Scientist: The target is an SH3 domain-containing protein from Longimicrobium sp.

Target sequence: MKVIAPRPLRDDGTPAPLFIATDTVNIRSGPNPGDRKVAGSPLPTGTVVHALAEQDGWTRLIVPGTLRGITGVTGWVNSIFLRPAPQLVSTTHAAQLTH

Starting minibinder: NEEGEGGEEGEIIALRENIKVNDLLAEFYYLKIMVKKAKSSKEMRKLRRKLRKLKKKVEKLYKKLKKRKAKRKAIKLYKMIIRLLRRIQ

Predicted structure:
């Protein structure tokens, strides 16, 4: 069985890196707290996604495979609920995140 | 519902409450970014108003929360809002 789908691209055309949901959160139609929830929302804790773009602290993502029976679930989640997968975190990196 | 009534109902309540707190947490981080980007005193006054409204939303939600984990999360968010409001005074 050939399971390799084309790798998702970021809006700038580069490969879209993998992130993991650290909490269960609504997936929104835009990068704002009040934007409508998309079909397939919410994003369960532990779901692996591709990060397509960032805006104002939100990440646009696509869920590989299906989520609640929906293929290609795409939308925006606040970036605080995502972490890079799998990644080595250094002391320098952590200092840059804490401001 | 009672905390011990059916494990599945308790889990559904916990999940729904967690999502509600996460929505308010997302609003907070959005406003925090807008505070950093604000260029005028008028923009800052508007953001302070939105932060005070968010504080009230967290208060109202907290009174309705049944699950300890969601309550603790809401308290942490409440403190974060107060800290930001004090910082931008």
């Amino acid at each position: 069985m050939k399971v390799i789908a084309p790798r998702p691209l970021r809006d700038d055309g580069t490969p879209a890196p993998l992130f993991i949901a650290t909490d269960t959160v609504n997936i929104r139609s835009g990068p704002n707290p009040g934007d409508r929830k998309v079909a397939g929302s919410p994003l369960p804790t532990g779901t692996v996604v591709h990060a397509l773009a960032e805006q104002d602290g939100w990440t646009r993502l696509i869920v590989p495979g299906t989520l609640r029976g929906i293929t290609g679930v795409t939308g925006w989640v606040n970036s605080i609920f995502l972490r890079p997968a799998p990644q080595l975190v250094s002391t320098t990196h952590a200092a840059q995140l804490t401001h | 519902n009672e905390e011990g009534e059916g494990g599945e109902e308790g889990e559904i309540i916990a999940l729904r409450e967690n999502i509600k707190v996460n929505d308010l947490l997302a609003e907070f981080y959005y406003l925090k970014i807008m505070v950093k980007k604000a260029k005028s005193s008028k923009e800052m006054r508007k953001l302070r108003r939105k932060l005070r409204k968010l504080k009230k939303k967290v208060e109202k939600l907290y009174k309705k929360l049944k699950k300890r984990k969601a309550k603790r999360k809401a308290i942490k968010l409440y403190k974060m809002i107060i800290r930001l409001l004090r910082r931008i005074q």

All the structures and changes in binding here are computed, not measured.

What does the swap K73E do to the binder?

Colleague: It brings a large predicted loss. K73, on helix 3, forms a salt bridge with target D23, and with glutamate the model finds no reliable pose. Reversing the charge probably turns attraction into repulsion. The starting design remains the baseline.

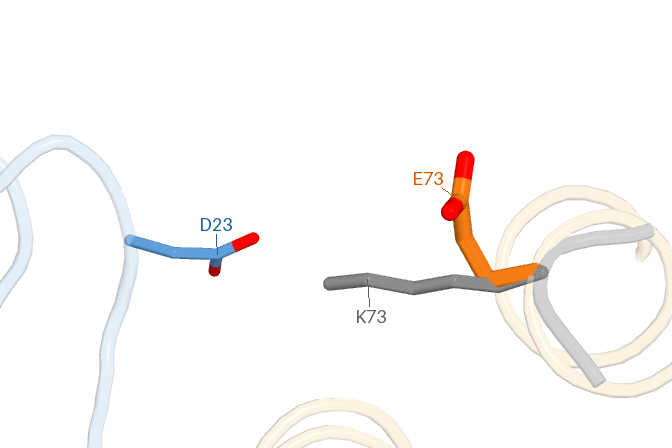
Binder swap K73E near target D23, with the old side chain gray, the new one orange and target residues blue. The close-ups each come from a single predicted structure, whose polar contacts are dashed; only those that persist from model to model count as bonds in the text.

Scientist: And the binder's own D23, in D23W?

Colleague: That is far inferior by the score. This helix 1 aspartate hydrogen-bonds to target N26 and forms a salt bridge with target R28. Tryptophan is bulky and uncharged, presumably a poor match for those polar partners, and no convincing complex emerges.

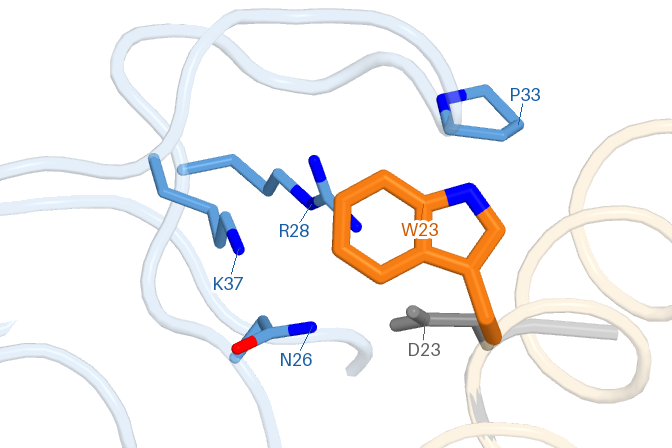
D23W overlaid on the baseline pose, with target N26, R28, P33 and K37.

Scientist: How does Y29M fare?

Colleague: Predicted binding is essentially unchanged. Tyrosine and methionine both rest against target I80 from helix 1, which suggests that a nonpolar surface is enough and the ring is dispensable. The baseline keeps Y29.

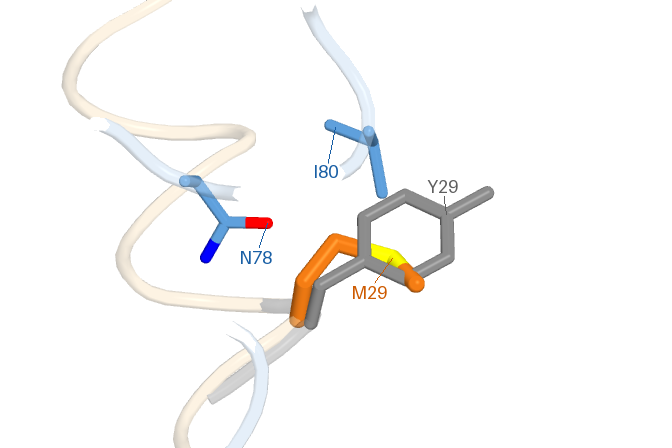
Y29M with target N78 and I80.

Scientist: What about L25I?

Colleague: It is much less likely to bind, by the model. L25, also on helix 1, lies against target I80 and F81, while the isoleucine variant has no dependable placement. Isoleucine branches right beside the backbone, which may fit poorly here, though the contacts don't establish that.

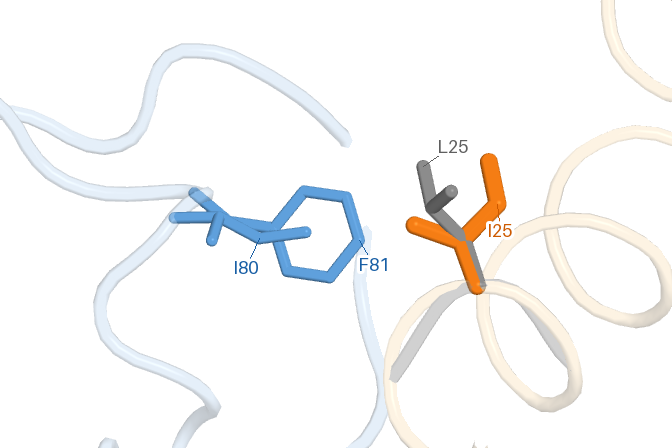
L25I overlaid on the baseline pose, with target I80 and F81.

Scientist: Next is Y30R.

Colleague: The swap is computed to be strongly unfavorable. Y30, on helix 1, hydrogen-bonds to target N32 and leans on P33 in the same loop. Arginine can donate hydrogen bonds, but it replaces a flat ring with a flexible, charged chain. That may be why the pose becomes uncertain.

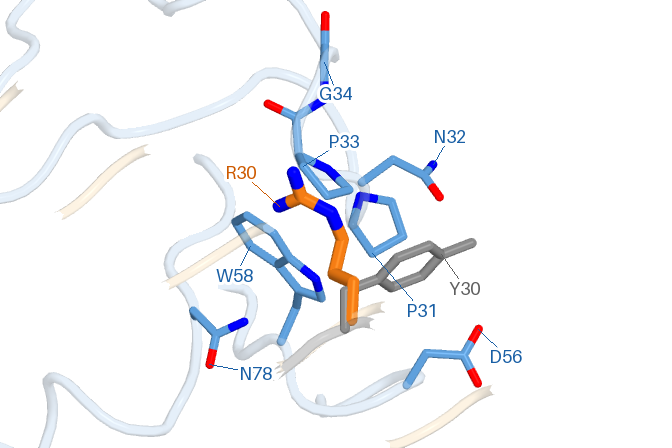
Y30R overlaid on the baseline pose, with target residues including N32, P33 and W58.

Scientist: What happens with I33V?

Colleague: The variant is predicted to bind more tightly. Toward the far end of helix 1, I33 only grazes target D56 and G57, whereas valine settles against D56. Being a carbon smaller, it perhaps lets the helix sit more snugly by that loop. V33 joins the baseline.

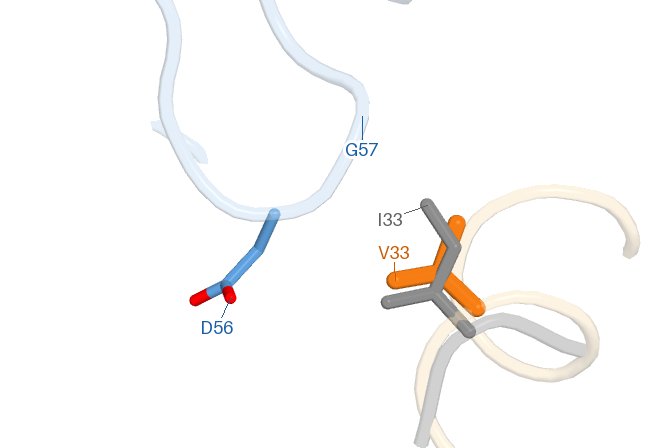
I33V with target D56 and G57.

Scientist: On that baseline, how does D23N do?

Colleague: It is far inferior by the score, with no trustworthy pose. Asparagine has nearly the shape of the binder's aspartate and could in principle still hydrogen-bond to target N26. It cannot form the salt bridge with target R28, so the charge appears to matter.

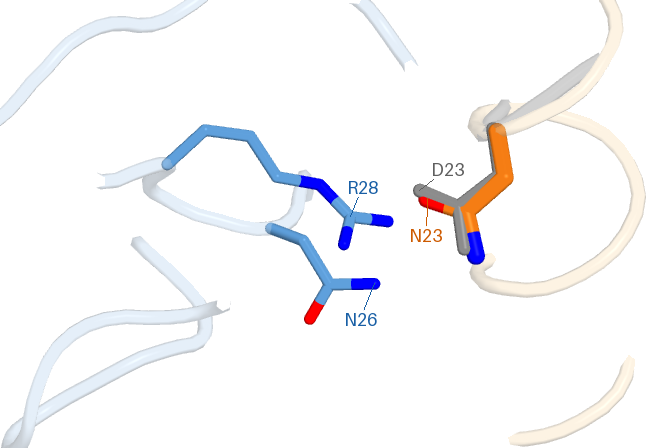
D23N overlaid on the baseline pose, with target N26 and R28.

Scientist: And I19F?

Colleague: A large predicted loss follows. I19, on helix 1, nestles against target T24 and P42. Phenylalanine is also hydrophobic, but the model cannot place that variant with confidence. Its broad, rigid ring may need more room than the site offers.

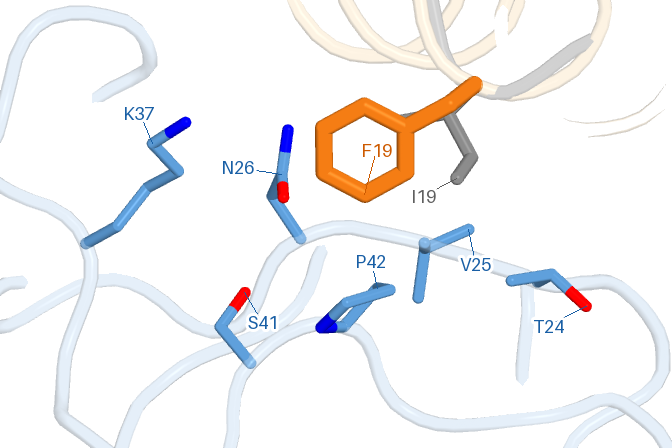
I19F overlaid on the baseline pose, with target residues including T24, V25 and P42.

Scientist: What does D23A give?

Colleague: The binder becomes much less likely to bind, by the model, and loses its defined pose. Alanine's methyl group can neither hydrogen-bond to target N26 nor pair with target R28. Since it adds no bulk, crowding alone seems unable to explain this position's sensitivity.

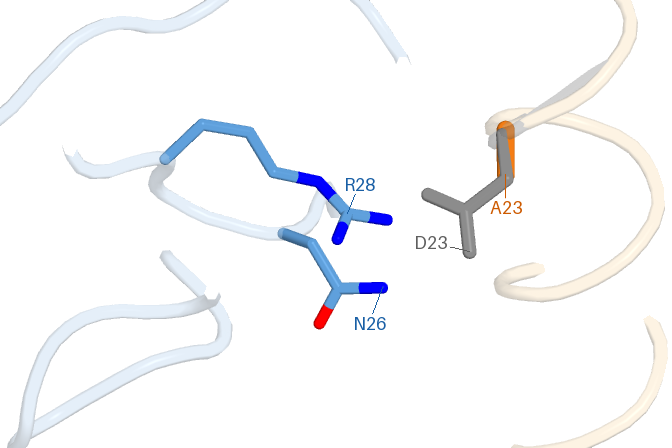
D23A overlaid on the baseline pose, with target N26 and R28.

Scientist: How about L25Y?

Colleague: It is about level by the score. In the current baseline, L25 only brushes target F81, and tyrosine makes similarly light contact with target I80 and F81. The position evidently has room for a ring, so the trouble with isoleucine looks more like shape than size. L25 stays.

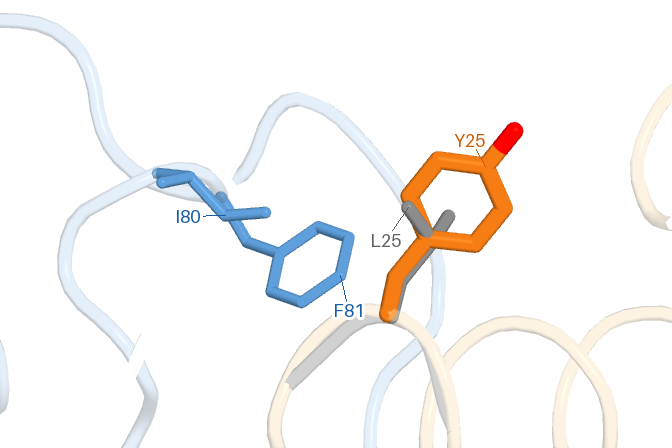
L25Y with target I80 and F81.

Scientist: What is the result for D23E?

Colleague: It is predicted to bind far more weakly, and no reliable complex forms. Glutamate keeps the negative charge but carries it one methylene farther out. Taken with the other swaps here, this suggests that engaging target N26 and R28 takes both aspartate's charge and its short reach.

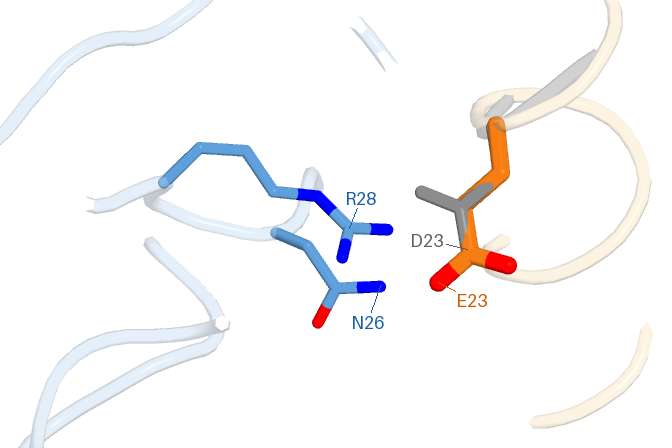
D23E overlaid on the baseline pose, with target N26 and R28.

Scientist: And A26V?

Colleague: That swap is computed to be highly unfavorable. Binder A26 tucks against target W58 and N78, and its backbone hydrogen-bonds to N78. With helix 1 so close to the target, valine's extra methyl groups probably don't fit, and the model no longer settles on a pose.

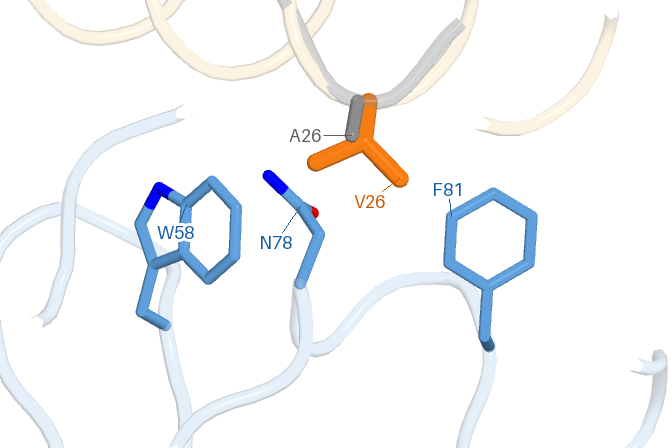
A26V overlaid on the baseline pose, with target W58, N78 and F81.

Scientist: Where does K37M land?

Colleague: Far below the baseline by the score. Binder K37, late in helix 1, forms a salt bridge with target D56. Methionine has a similar long, unbranched shape but no charge, so losing that pairing is the likely reason the placement becomes unreliable.

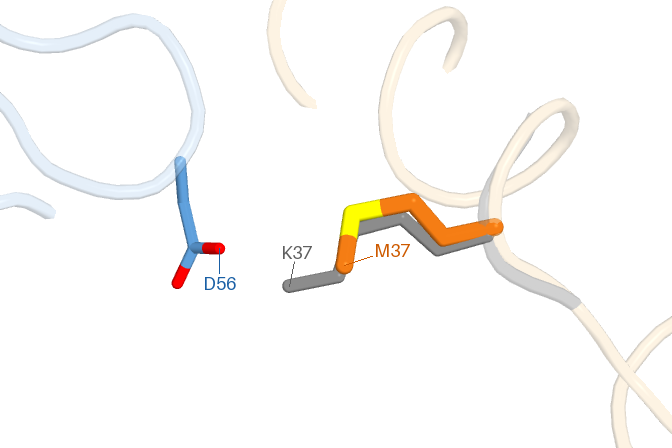
K37M overlaid on the baseline pose, with target D56.

Scientist: What about Y30H?

Colleague: It is a predicted gain. Tyrosine hydrogen-bonds to target N32 and rests on P33. Histidine lies against target N32, P33 and W58, and its hydrogen bond goes to W58 instead. A compact ring with polar nitrogens seems to suit this spot, keeping the flat face that arginine lacks along its chain. The baseline now carries H30 as well as V33.

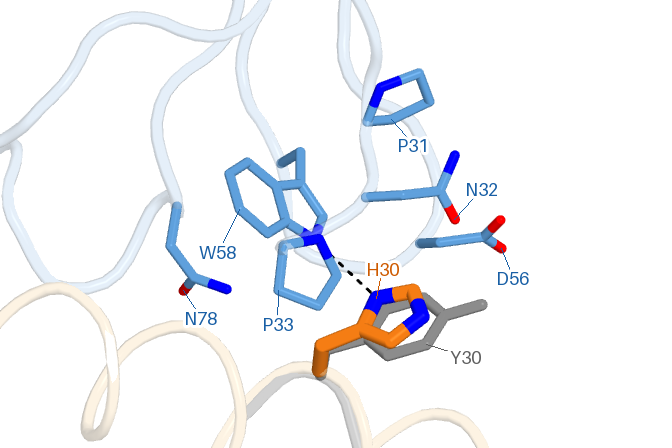
Y30H with target residues including N32, P33 and W58.

Scientist: How does N22G compare with that?

Colleague: It is far inferior by the score. From helix 1, N22 hydrogen-bonds to target D23 and the backbone of target T24, and sits against target V25 and F81. Glycine has no side chain to do any of this and may also loosen the helix. No credible pose remains.

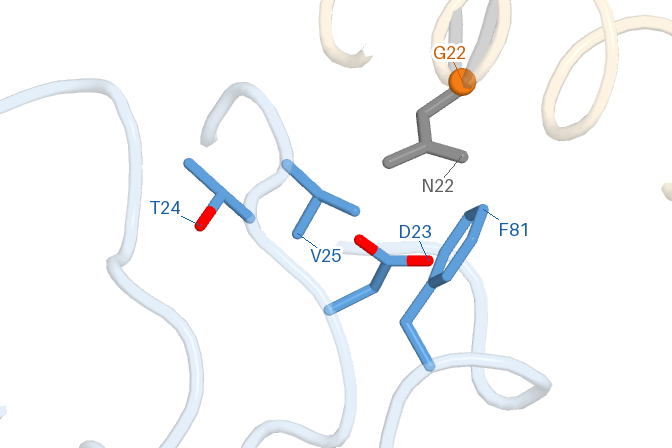
N22G overlaid on the baseline pose, with target D23, T24, V25 and F81.

Scientist: And N22D?

Colleague: The model rates it much less likely to bind, and its placement is uncertain. Aspartate preserves asparagine's size, but gives up the amide's hydrogen-bond donor and brings a negative charge close to target D23. The site appears to need the neutral amide itself.

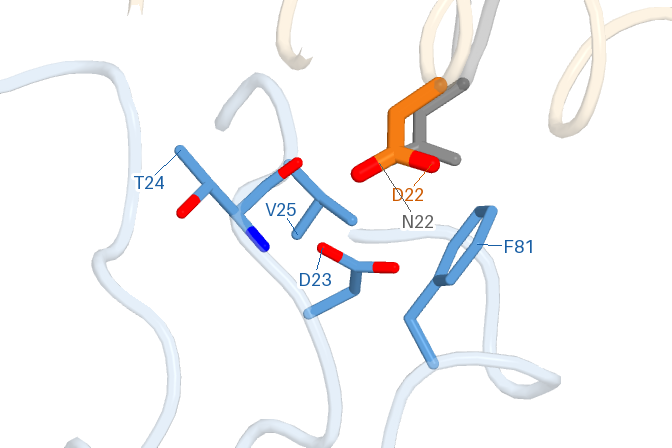
N22D with target D23, T24, V25 and F81.

Scientist: What does K37R do?

Colleague: It is computed to be roughly neutral. Arginine forms a salt bridge with target D56 just as the binder's lysine does. Set beside methionine, this points to positive charge as the requirement, with some freedom in shape. The baseline keeps lysine.

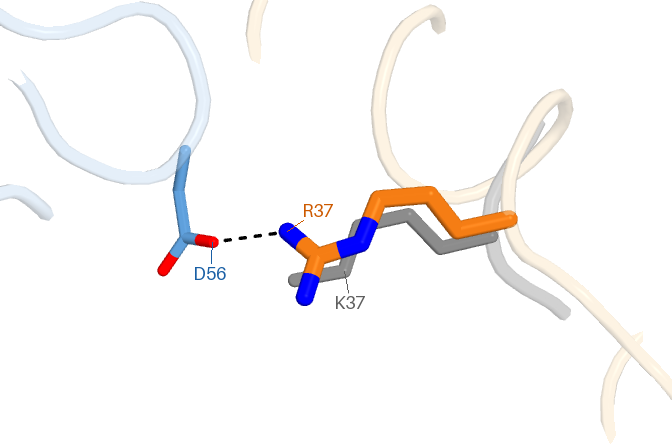
K37R with target D56.

Scientist: How does K73Q turn out?

Colleague: It is predicted to bind more weakly. The salt bridge to target D23 disappears, and glutamine finds no lasting contact. Elsewhere, binder L25 gains contact with target I80, while binder A26 shifts its packing from target W58 to N78. The loss is milder than glutamate's on the earlier baseline, consistent with removing an attraction without adding repulsion.

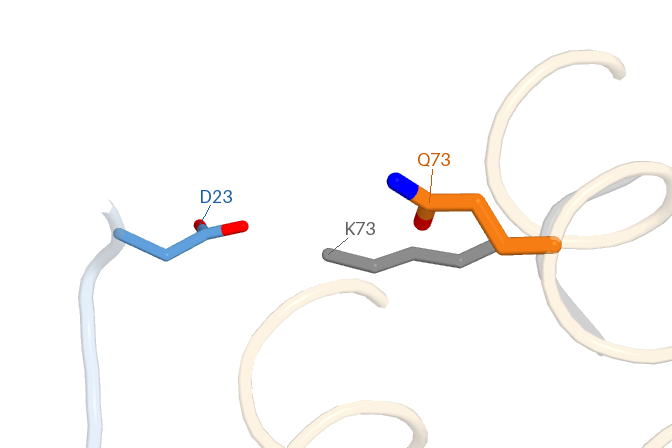
K73Q with target D23.

Scientist: And A26S?

Colleague: There is no real predicted change. Like alanine, serine sits against target W58 and keeps the backbone hydrogen bond to target N78. A small hydroxyl seems tolerated where valine's branch is not. A26 is retained.

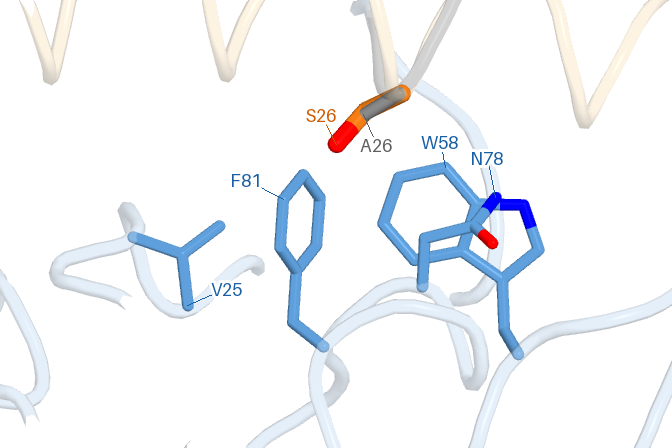
A26S with target V25, W58, N78 and F81.

Scientist: Which design is best overall?

Colleague: The one with I33V+Y30H. It is far superior to the start by the score, and its interface is predicted with confidence.

Final sequence: NEEGEGGEEGEIIALRENIKVNDLLAEFYHLKVMVKKAKSSKEMRKLRRKLRKLKKKVEKLYKKLKKRKAKRKAIKLYKMIIRLLRRIQ

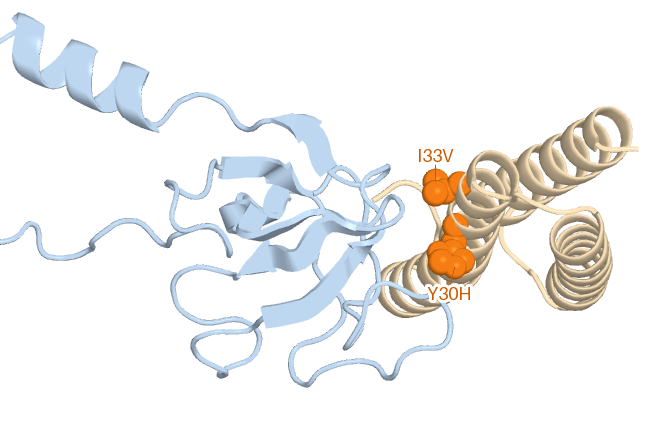
The final complex, with the target pale blue, the binder pale orange and the side chains changed by I33V+Y30H as orange spheres.

Scientist: So what does this target want from a binder?

Colleague: The predictions favor a helix laid along the target's loops and held by well-matched polar groups. Binder position 23 needs aspartate for target N26 and R28, and position 22 needs asparagine for target D23 and T24. Positive charges belong at binder 37, facing target D56, and at binder 73, facing target D23.

Close packing favors modest side chains on the binder: isoleucine at 19, alanine or serine at 26, histidine at 30 and valine at 33. Near target I80 and F81 there is more latitude, with leucine or tyrosine at binder 25 and tyrosine or methionine at 29.

The predictions argue against neutralizing or reversing the salt-bridge charges, lengthening the binder's aspartate, or putting glycine or an acid at 22. They also disfavor phenylalanine at 19, arginine at 30, and branching beside the backbone at 25 or 26.